The target was a DOMON-like domain-containing protein from Alphaproteobacteria.

Target sequence: MEARTAPAPSAVLQPHPGAGETPAAGVEVHIERDGLLLWLRFVVRGEVERIAWPAATAPGRADDLWRHTCFEAFVSTDDGYVEYNLSPSNQWASYRFNGPRIGMRAADEVATVEGLDGAGDMMALEARIALPPGAKRLGLSAVIEGADGAMSYWALAHPSAKPDFHHPDSFVLDLP

Starting minibinder sequence: MERIGFLQFLDDGEQYDVDVYRDDDGRIVVDVRRGDRRYRFEADDPDDVTIAYLKDVVYRHLRR

Predicted complex (target, then binder):
Amino acid sequence: MEARTAPAPSAVLQPHPGAGETPAAGVEVHIERDGLLLWLRFVVRGEVERIAWPAATAPGRADDLWRHTCFEAFVSTDDGYVEYNLSPSNQWASYRFNGPRIGMRAADEVATVEGLDGAGDMMALEARIALPPGAKRLGLSAVIEGADGAMSYWALAHPSAKPDFHHPDSFVLDLP
Amino acid sequence: MERIGFLQFLDDGEQYDVDVYRDDDGRIVVDVRRGDRRYRFEADDPDDVTIAYLKDVVYRHLRR
């Protein structure tokens, strides 16, 4: 399924140290910019058969996707940030904030979950997100739900003792 | 026959499911589906079975 020599990932997510055991051994992300779109490929390695993967359904906007296995991006702007939630179910959401969880409302920026693939100990989700005007920095995270219901939280950085993907210190990447 | 990989993707609002198998002779069998429609074939070289290749098969056999 993959090319003979896989490209190096753009980012590696770290599990929050407060999480218990998880079937995921690693989460890597590949990132490419195409104008006002950002392509993302989240690659999960490990005991992927022990991860709960939401079943594919009709694409569309939905809330509460993070309650199950879900991949996320945060794009900062001068006035706040946009959060994107990307589900293996083909559902997605985007929300605009004025600050950490402040002023939450549906964002105009859309996302498309493009597909899910897997082989061996790997599963990967591809998506594209529309970038807001004045996009500056990028945060990346994942919620991984085990088949037993256990949750782990993965992000570029974990500035708090509890998982907090909205913390601005976790938006550590410059957009390409 | 053993499933060695899969791909699920959306194209023009339609959901496609692809499974890749290795048969008892070591050949690679590819099964592409959209709803009730199906196309199954043997791949010549396992190294050529990429995501791009599989999407191209969809375009040639299941989009029209």

All structures and effects described here were derived by computation, and none was measured in an experiment.

Round 1 made the edit G5I in the binder's first strand, and the variant ranked far worse than the starting design. The glycine had only grazed target M1, G118 and A119. With isoleucine in its place, the binder could not be placed reliably on the target, so there were no new contacts to examine. A branched, nonpolar side chain may have been a poor match for this spot. The starting design remained the template, the best design so far and the basis for further edits.

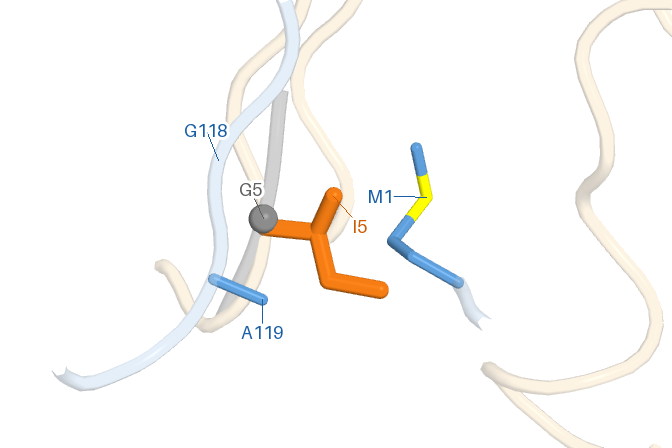
G5I, overlaid on the earlier design's pose beside target M1, G118 and A119, with the old side chain in gray, the new one in orange and target residues in blue. These views use one predicted model apiece and draw its polar contacts as dashes; the text goes by what most predictions agree on, which may be fewer bonds.

Round 2 tried G5R at the same position, an edit predicted to stabilize the complex. The arginine formed a salt bridge with target D117 and rested against A119. Its long, flexible side chain ends in a positive group well suited to a carboxylate, which probably explained the gain. Contacts shifted elsewhere too. In the binder's helix, I51 moved from target D117 to G115 and E126, and binder K55 gained a salt bridge with target E114. Binder F6, meanwhile, lost its packing against target L116 and D117. G5R entered the template.

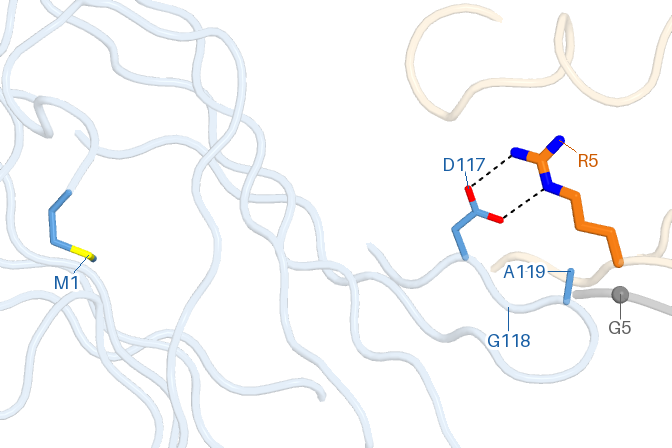
G5R, shown with target M1, D117, G118 and A119.

Round 3 combined R5W in the first strand with I51R and K55R in the helix, and it underperformed the template in silico. No dependable binding mode emerged. Tryptophan could not reproduce the salt bridge to target D117, and I51R put a charge where a compact hydrophobic group had lain against target G115 and E126. K55R at least kept its positive charge, but the effects of the three edits could not be separated.

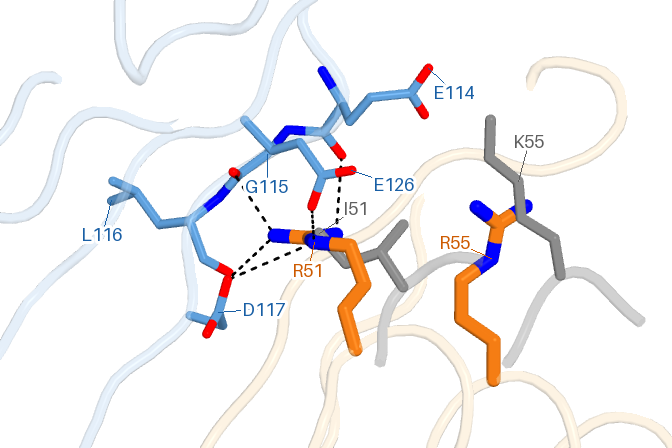
I51R and K55R, shown with target E114, G115, L116, D117 and E126.

In round 4, the single helix edit K55L was predicted to be highly damaging. The lysine had paired with target E114, whereas leucine has no charge to offer, and the model no longer settled on a clear complex. Since nothing else was edited, the result suggested that this salt bridge helped to hold the helix against the target. The template kept K55.

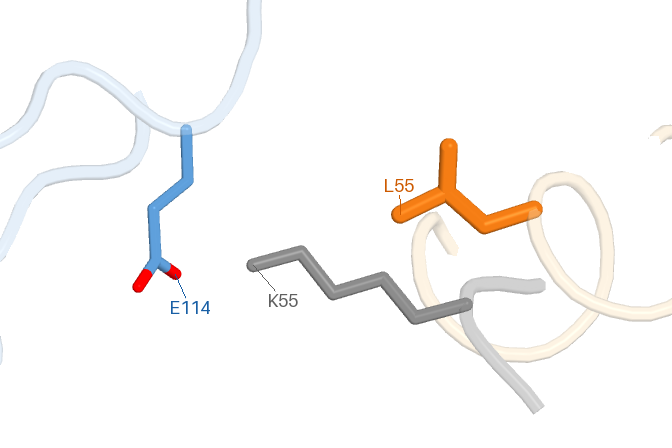
K55L, shown with target E114.

Round 5 introduced F9V and L10F in the first strand, a pair strongly favored by the calculation. Binder L10 had contacted target P59 and N90. The phenylalanine gave up P59 but spread across target A56, N90, V113, E114 and G115, while keeping the backbone hydrogen bond to E114. At binder position 9, valine only brushed target E114 and G115, as phenylalanine had before it. Binder Q8 gained packing against target L116 and binder I51 against target E114, although binder Q15 lost its hydrogen bond to target N90.

The broad, flat ring of F10 seemed the likelier source of the gain, because it could cover more of this surface than leucine, but neither edit was tested alone. Both were carried into the template.

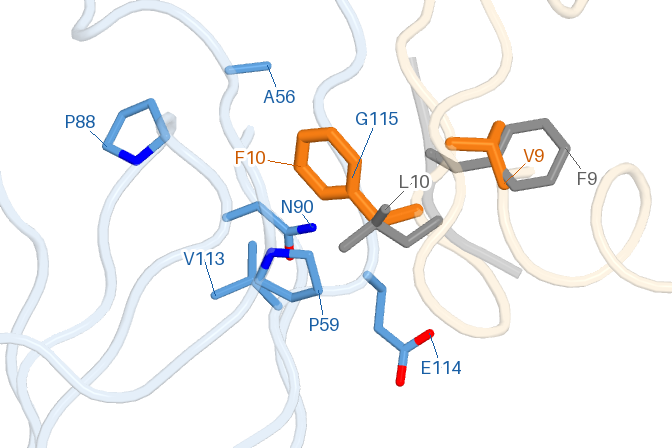
L10F and F9V, shown with target A56, P59, P88, N90, V113, E114 and G115.

Round 6 made three edits in the first strand, I4F, R5K and V9R, and ranked far worse. The variant's position on the target was too uncertain to interpret. Binder I4 and V9 had been at the fringe of the interface, and both were replaced by larger residues. R5K kept the positive charge, but lysine is shorter than arginine and lacks its forked hydrogen-bonding group, so it may have engaged target D117 less well. None of these edits was kept.

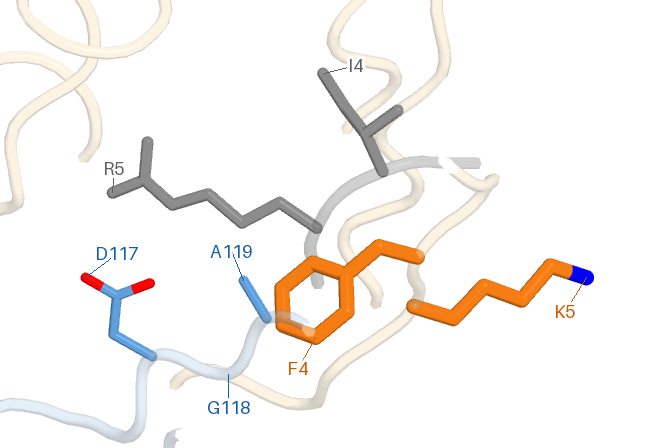
I4F and R5K, overlaid on the earlier design's pose beside target D117, G118 and A119.

The edits of round 7, R5Y and F6Y, were predicted to destabilize the complex severely, and no trustworthy arrangement of the two proteins was found. Tyrosine at binder position 5 removed the charge that had paired with target D117. At position 6, it added a hydroxyl to a ring that had sat against target G118 and M123, where a polar group may have been unwelcome. The template was unchanged.

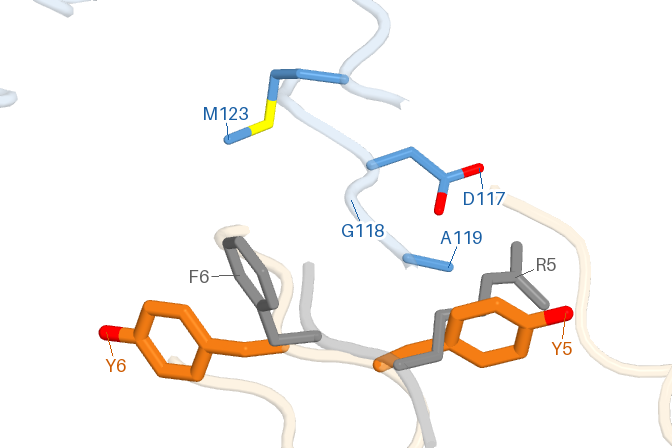
F6Y and R5Y, overlaid on the earlier design's pose beside target D117, G118, A119 and M123.

Round 8 tested V9M and F10M, which the calculation strongly disfavored. Binder M9 stayed as peripheral as valine had been. Binder M10 retained the backbone hydrogen bond to target E114, but its packing shrank to target P59 and N90, the pattern seen with the original leucine. Binder Q8 also lost its packing against target L116. This reversal supported the idea that position 10 benefited from the shape of phenylalanine, beyond hydrophobicity alone.

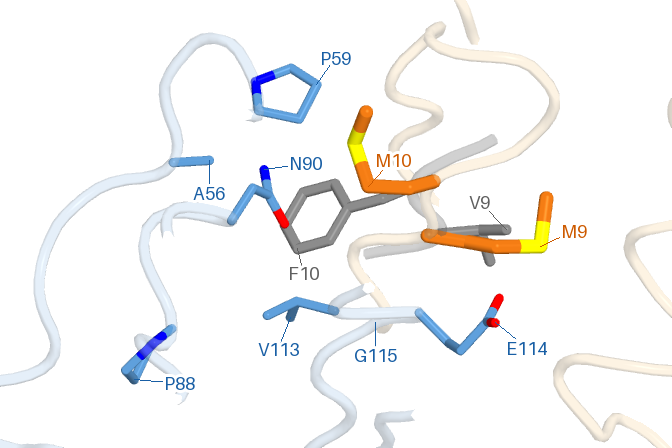
F10M and V9M, shown with target A56, P59, P88, N90, V113, E114 and G115.

In round 9, the helix edit Y53D ranked worse than the template. Neither the tyrosine nor the aspartate made lasting contact with the target, so the contacts did not explain the result. The variant was set aside.

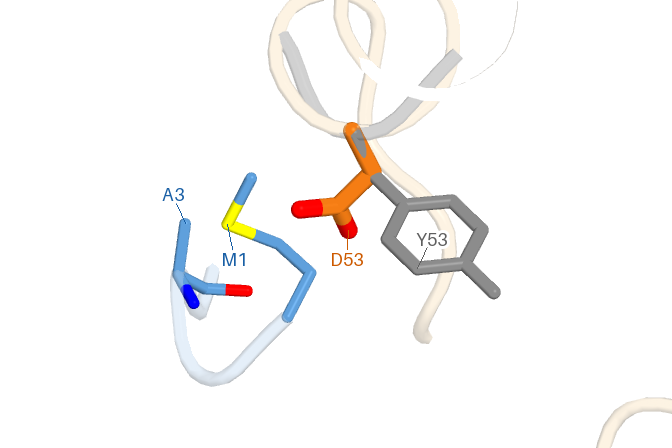
Y53D, shown with target M1 and A3.

Round 10 brought together R5K, F6Y and F10A, and it underperformed in silico by a wide margin. Binder K5 made no salt bridge to target D117 and merely skimmed G118 and A119. Binder Y6 kept its backbone hydrogen bond to target G118 but lost the packing against G118 and M123. Binder A10 likewise kept its backbone bond to target E114 while losing all the packing that phenylalanine had supplied. The binder's strand thus still paired with the target's, which suggested that backbone pairing needed the support of well-fitted side chains to rank well.

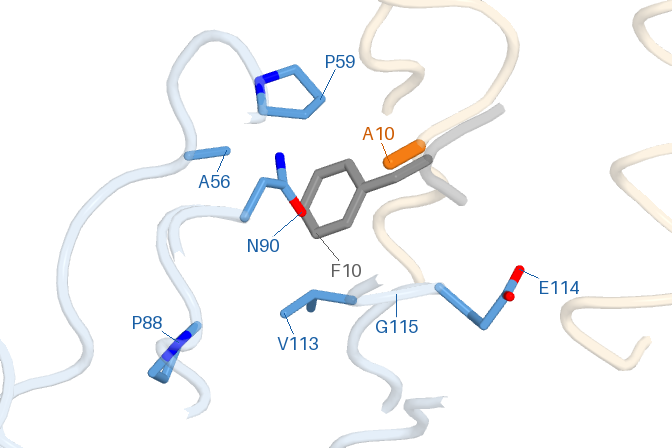
F10A, shown with target A56, P59, P88, N90, V113, E114 and G115.

Round 11 applied F6L, Q8D and F10M, a combination predicted to be very damaging. The model gave no credible placement for the binder. All three positions had made backbone hydrogen bonds to the target strand, at G118, L116 and E114 respectively. Removing both aromatic rings probably cost packing, and the aspartate brought a negative charge toward a strand that already carried target E114 and D117. The template again stayed as it was.

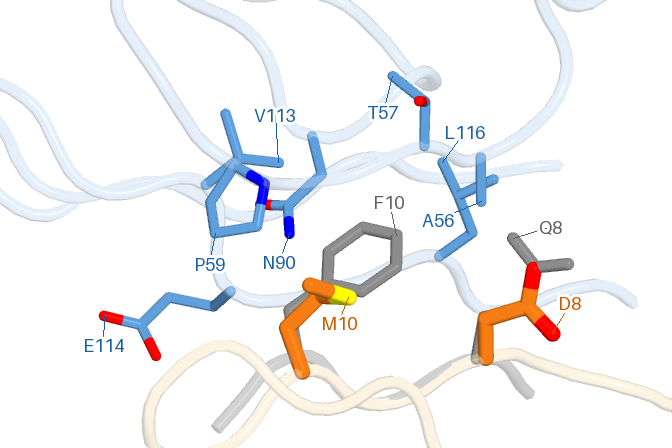
F10M and Q8D, overlaid on the earlier design's pose beside target A56, T57, P59, N90, V113, E114 and L116.

Round 12 joined I4V and Q8K in the first strand with Y53D in the helix, and it outperformed the template in silico. Binder K8 preserved the backbone hydrogen bond to target L116, while its packing moved from L116 to A56 in a target loop. On the binder's second strand, Q15 also came to lie against target A56 and formed a hydrogen bond to the backbone of target T57. Binder V4 still made only glancing contact with target A119, and binder D53 had no persistent partner on the target.

Because Y53D alone had ranked worse, the gain plausibly came from closer engagement of the loop, with the long hydrocarbon stem of lysine providing a surface for target A56. No variant isolated Q8K, however. All three edits passed into the template.

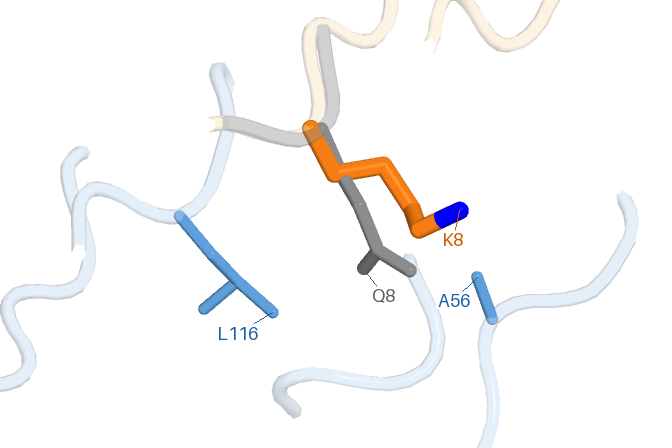
Q8K, shown with target A56 and L116.

Round 13 made K8A, V9A and K55E, which were predicted to destabilize the complex greatly. No well-defined binding mode remained. Alanine at binder position 8 removed most of the side chain that had reached target A56, while V9A trimmed a marginal contact. K55E turned the partner of target E114 into a like charge. Repulsion there was a reasonable suspect, given that simply removing the lysine had been so costly in round 4.

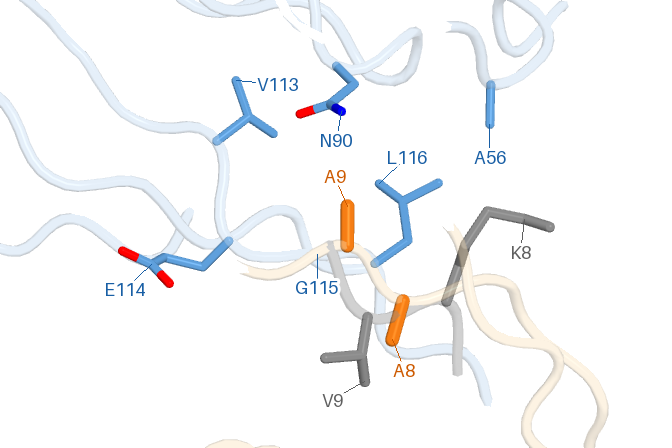
K8A and V9A, overlaid on the earlier design's pose beside target A56, N90, V113, E114, G115 and L116.

In round 14, R5F, F6I and F10L together ranked far worse, and the binder's placement was unresolved. All the new residues were hydrophobic, but none preserved the distinctive chemistry it replaced. Position 5 lost the charge facing target D117, position 6 the ring against target M123, and position 10 the ring spanning target A56, N90 and V113. Any of these losses could have contributed.

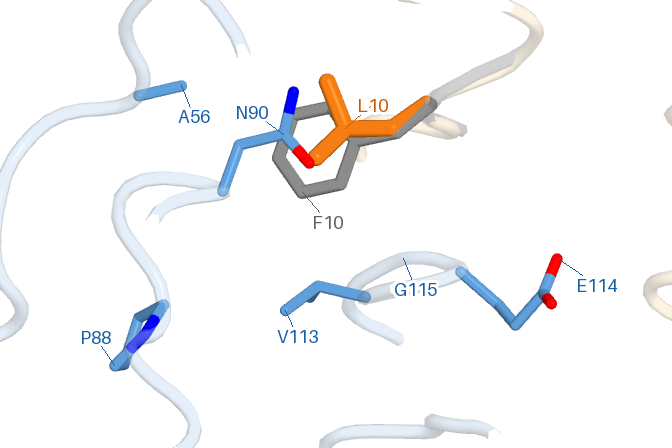
F10L, overlaid on the earlier design's pose beside target A56, P88, N90, V113, E114 and G115.

Round 15 tried V9L and F10Y in the first strand with I51L in the helix, and the calculation heavily disfavored the result. Although each edit was chemically conservative, no convincing complex was obtained. The hydroxyl of binder Y10 may have fitted poorly where phenylalanine had nestled, or the different branching of L51 may have disturbed packing against target E114, G115 and E126. Without reliable contacts, both explanations remained tentative.

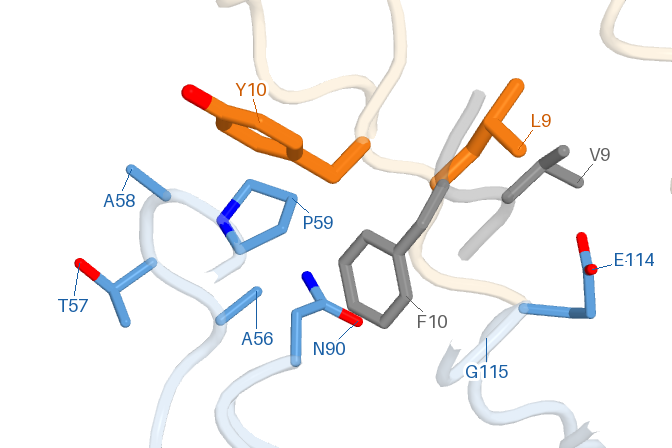
F10Y and V9L, shown with target A56, T57, A58, P59, N90, E114 and G115.

Round 16 combined D48Y in a binder loop with I51V and D53L in the helix, and it underperformed badly in silico. The binder had no clear orientation on the target. Of the edited residues, only I51 had made sustained contact, with target E114, G115 and E126, and the shorter valine might have left a gap there. Indirect effects of exchanging two aspartates for larger, uncharged residues were also possible. The edits were discarded.

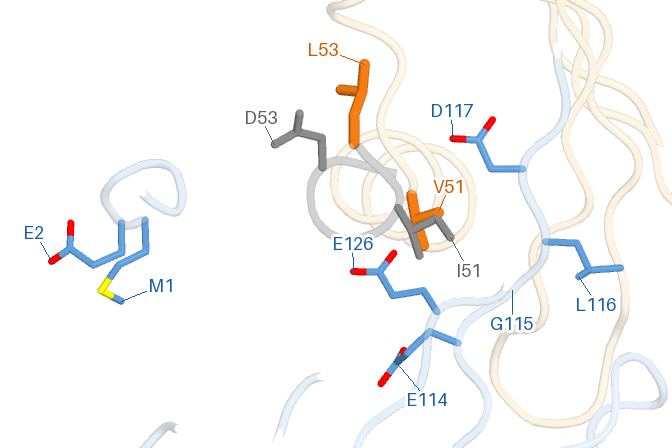
I51V and D53L, shown with target M1, E2, E114, G115, L116, D117 and E126.

Round 17 made the single edit F6R, which was predicted to be severely damaging. The arginine maintained the backbone hydrogen bond to target G118 but lost the packing against G118 and M123. Arginine had been advantageous one position earlier, but neighboring side chains on a strand point to opposite faces. Binder position 5 met an aspartate, whereas position 6 met a largely nonpolar patch that apparently suited the phenyl ring. The template kept F6.

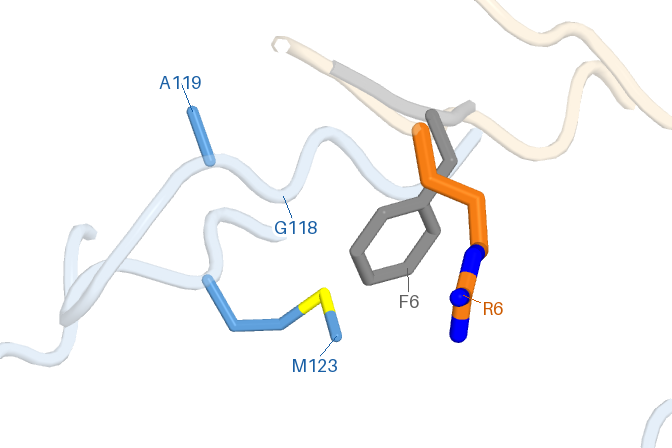
F6R, shown with target G118, A119 and M123.

Round 18 paired F6I with K8Q and ranked far worse, yielding no reliable model of the complex. K8Q removed the lysine that had contacted target A56, although glutamine had been compatible with a defined interface in earlier templates. Suspicion therefore fell more on F6I, whose branched side chain may have been unable to cover target G118 and M123 as a flat ring did. Neither edit was adopted.

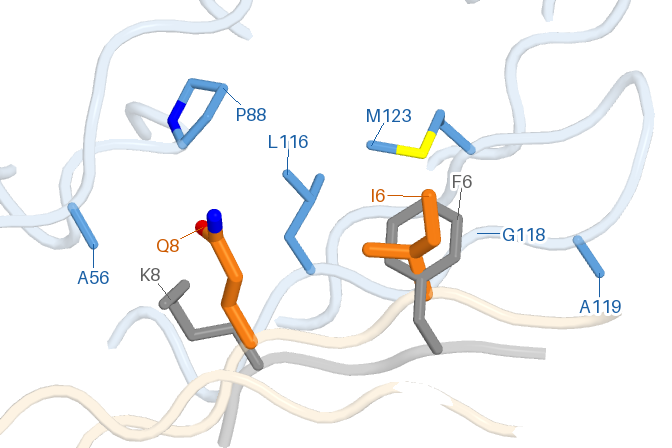
K8Q and F6I, shown with target A56, P88, L116, G118, A119 and M123.

The best design overall was the template from round 12, which carried I4V, G5R, Q8K, F9V, L10F and Y53D. It ranked far better than the starting design, and its interface was predicted with confidence.

Final minibinder sequence: MERVRFLKVFDDGEQYDVDVYRDDDGRIVVDVRRGDRRYRFEADDPDDVTIADLKDVVYRHLRR

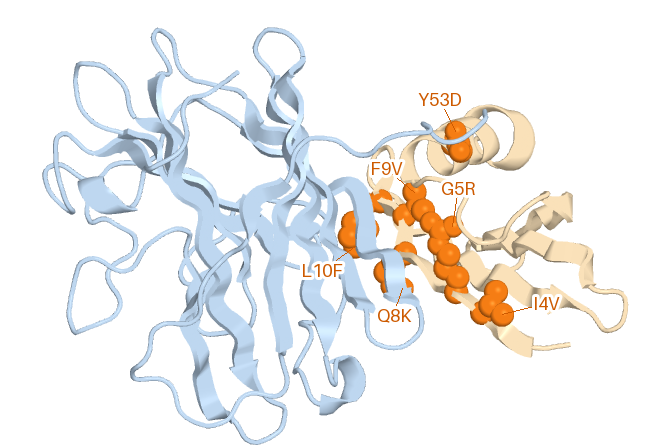
The whole final complex, with the target in pale blue, the binder in pale orange and the side chains that differ from the start as orange spheres.

Taken together, the predictions favored a binder strand whose backbone at positions 6, 8 and 10 paired with target G118, L116 and E114. On one face of that strand, they preferred phenylalanine at position 6 against target G118 and M123, and another at position 10 across target A56, N90 and V113 through G115. Lysine at position 8, along with binder Q15, engaged the target loop at A56 and T57. On the other face, binder R5 and L7 met target D117, while the helix supplied isoleucine at position 51 for packing and lysine at position 55 for a salt bridge to target E114. Binder positions 4, 9, 48 and 53 made little or no direct contact.

The clearest things to avoid, each tested alone, were isoleucine at position 5, arginine at position 6 and leucine in place of the positive charge at position 55. Combined edits also argued against replacing R5, I51 or either interface phenylalanine, even with close chemical relatives. The calculation favored keeping the strands paired, both phenyl rings seated, and a positive side chain opposite each of target E114 and D117.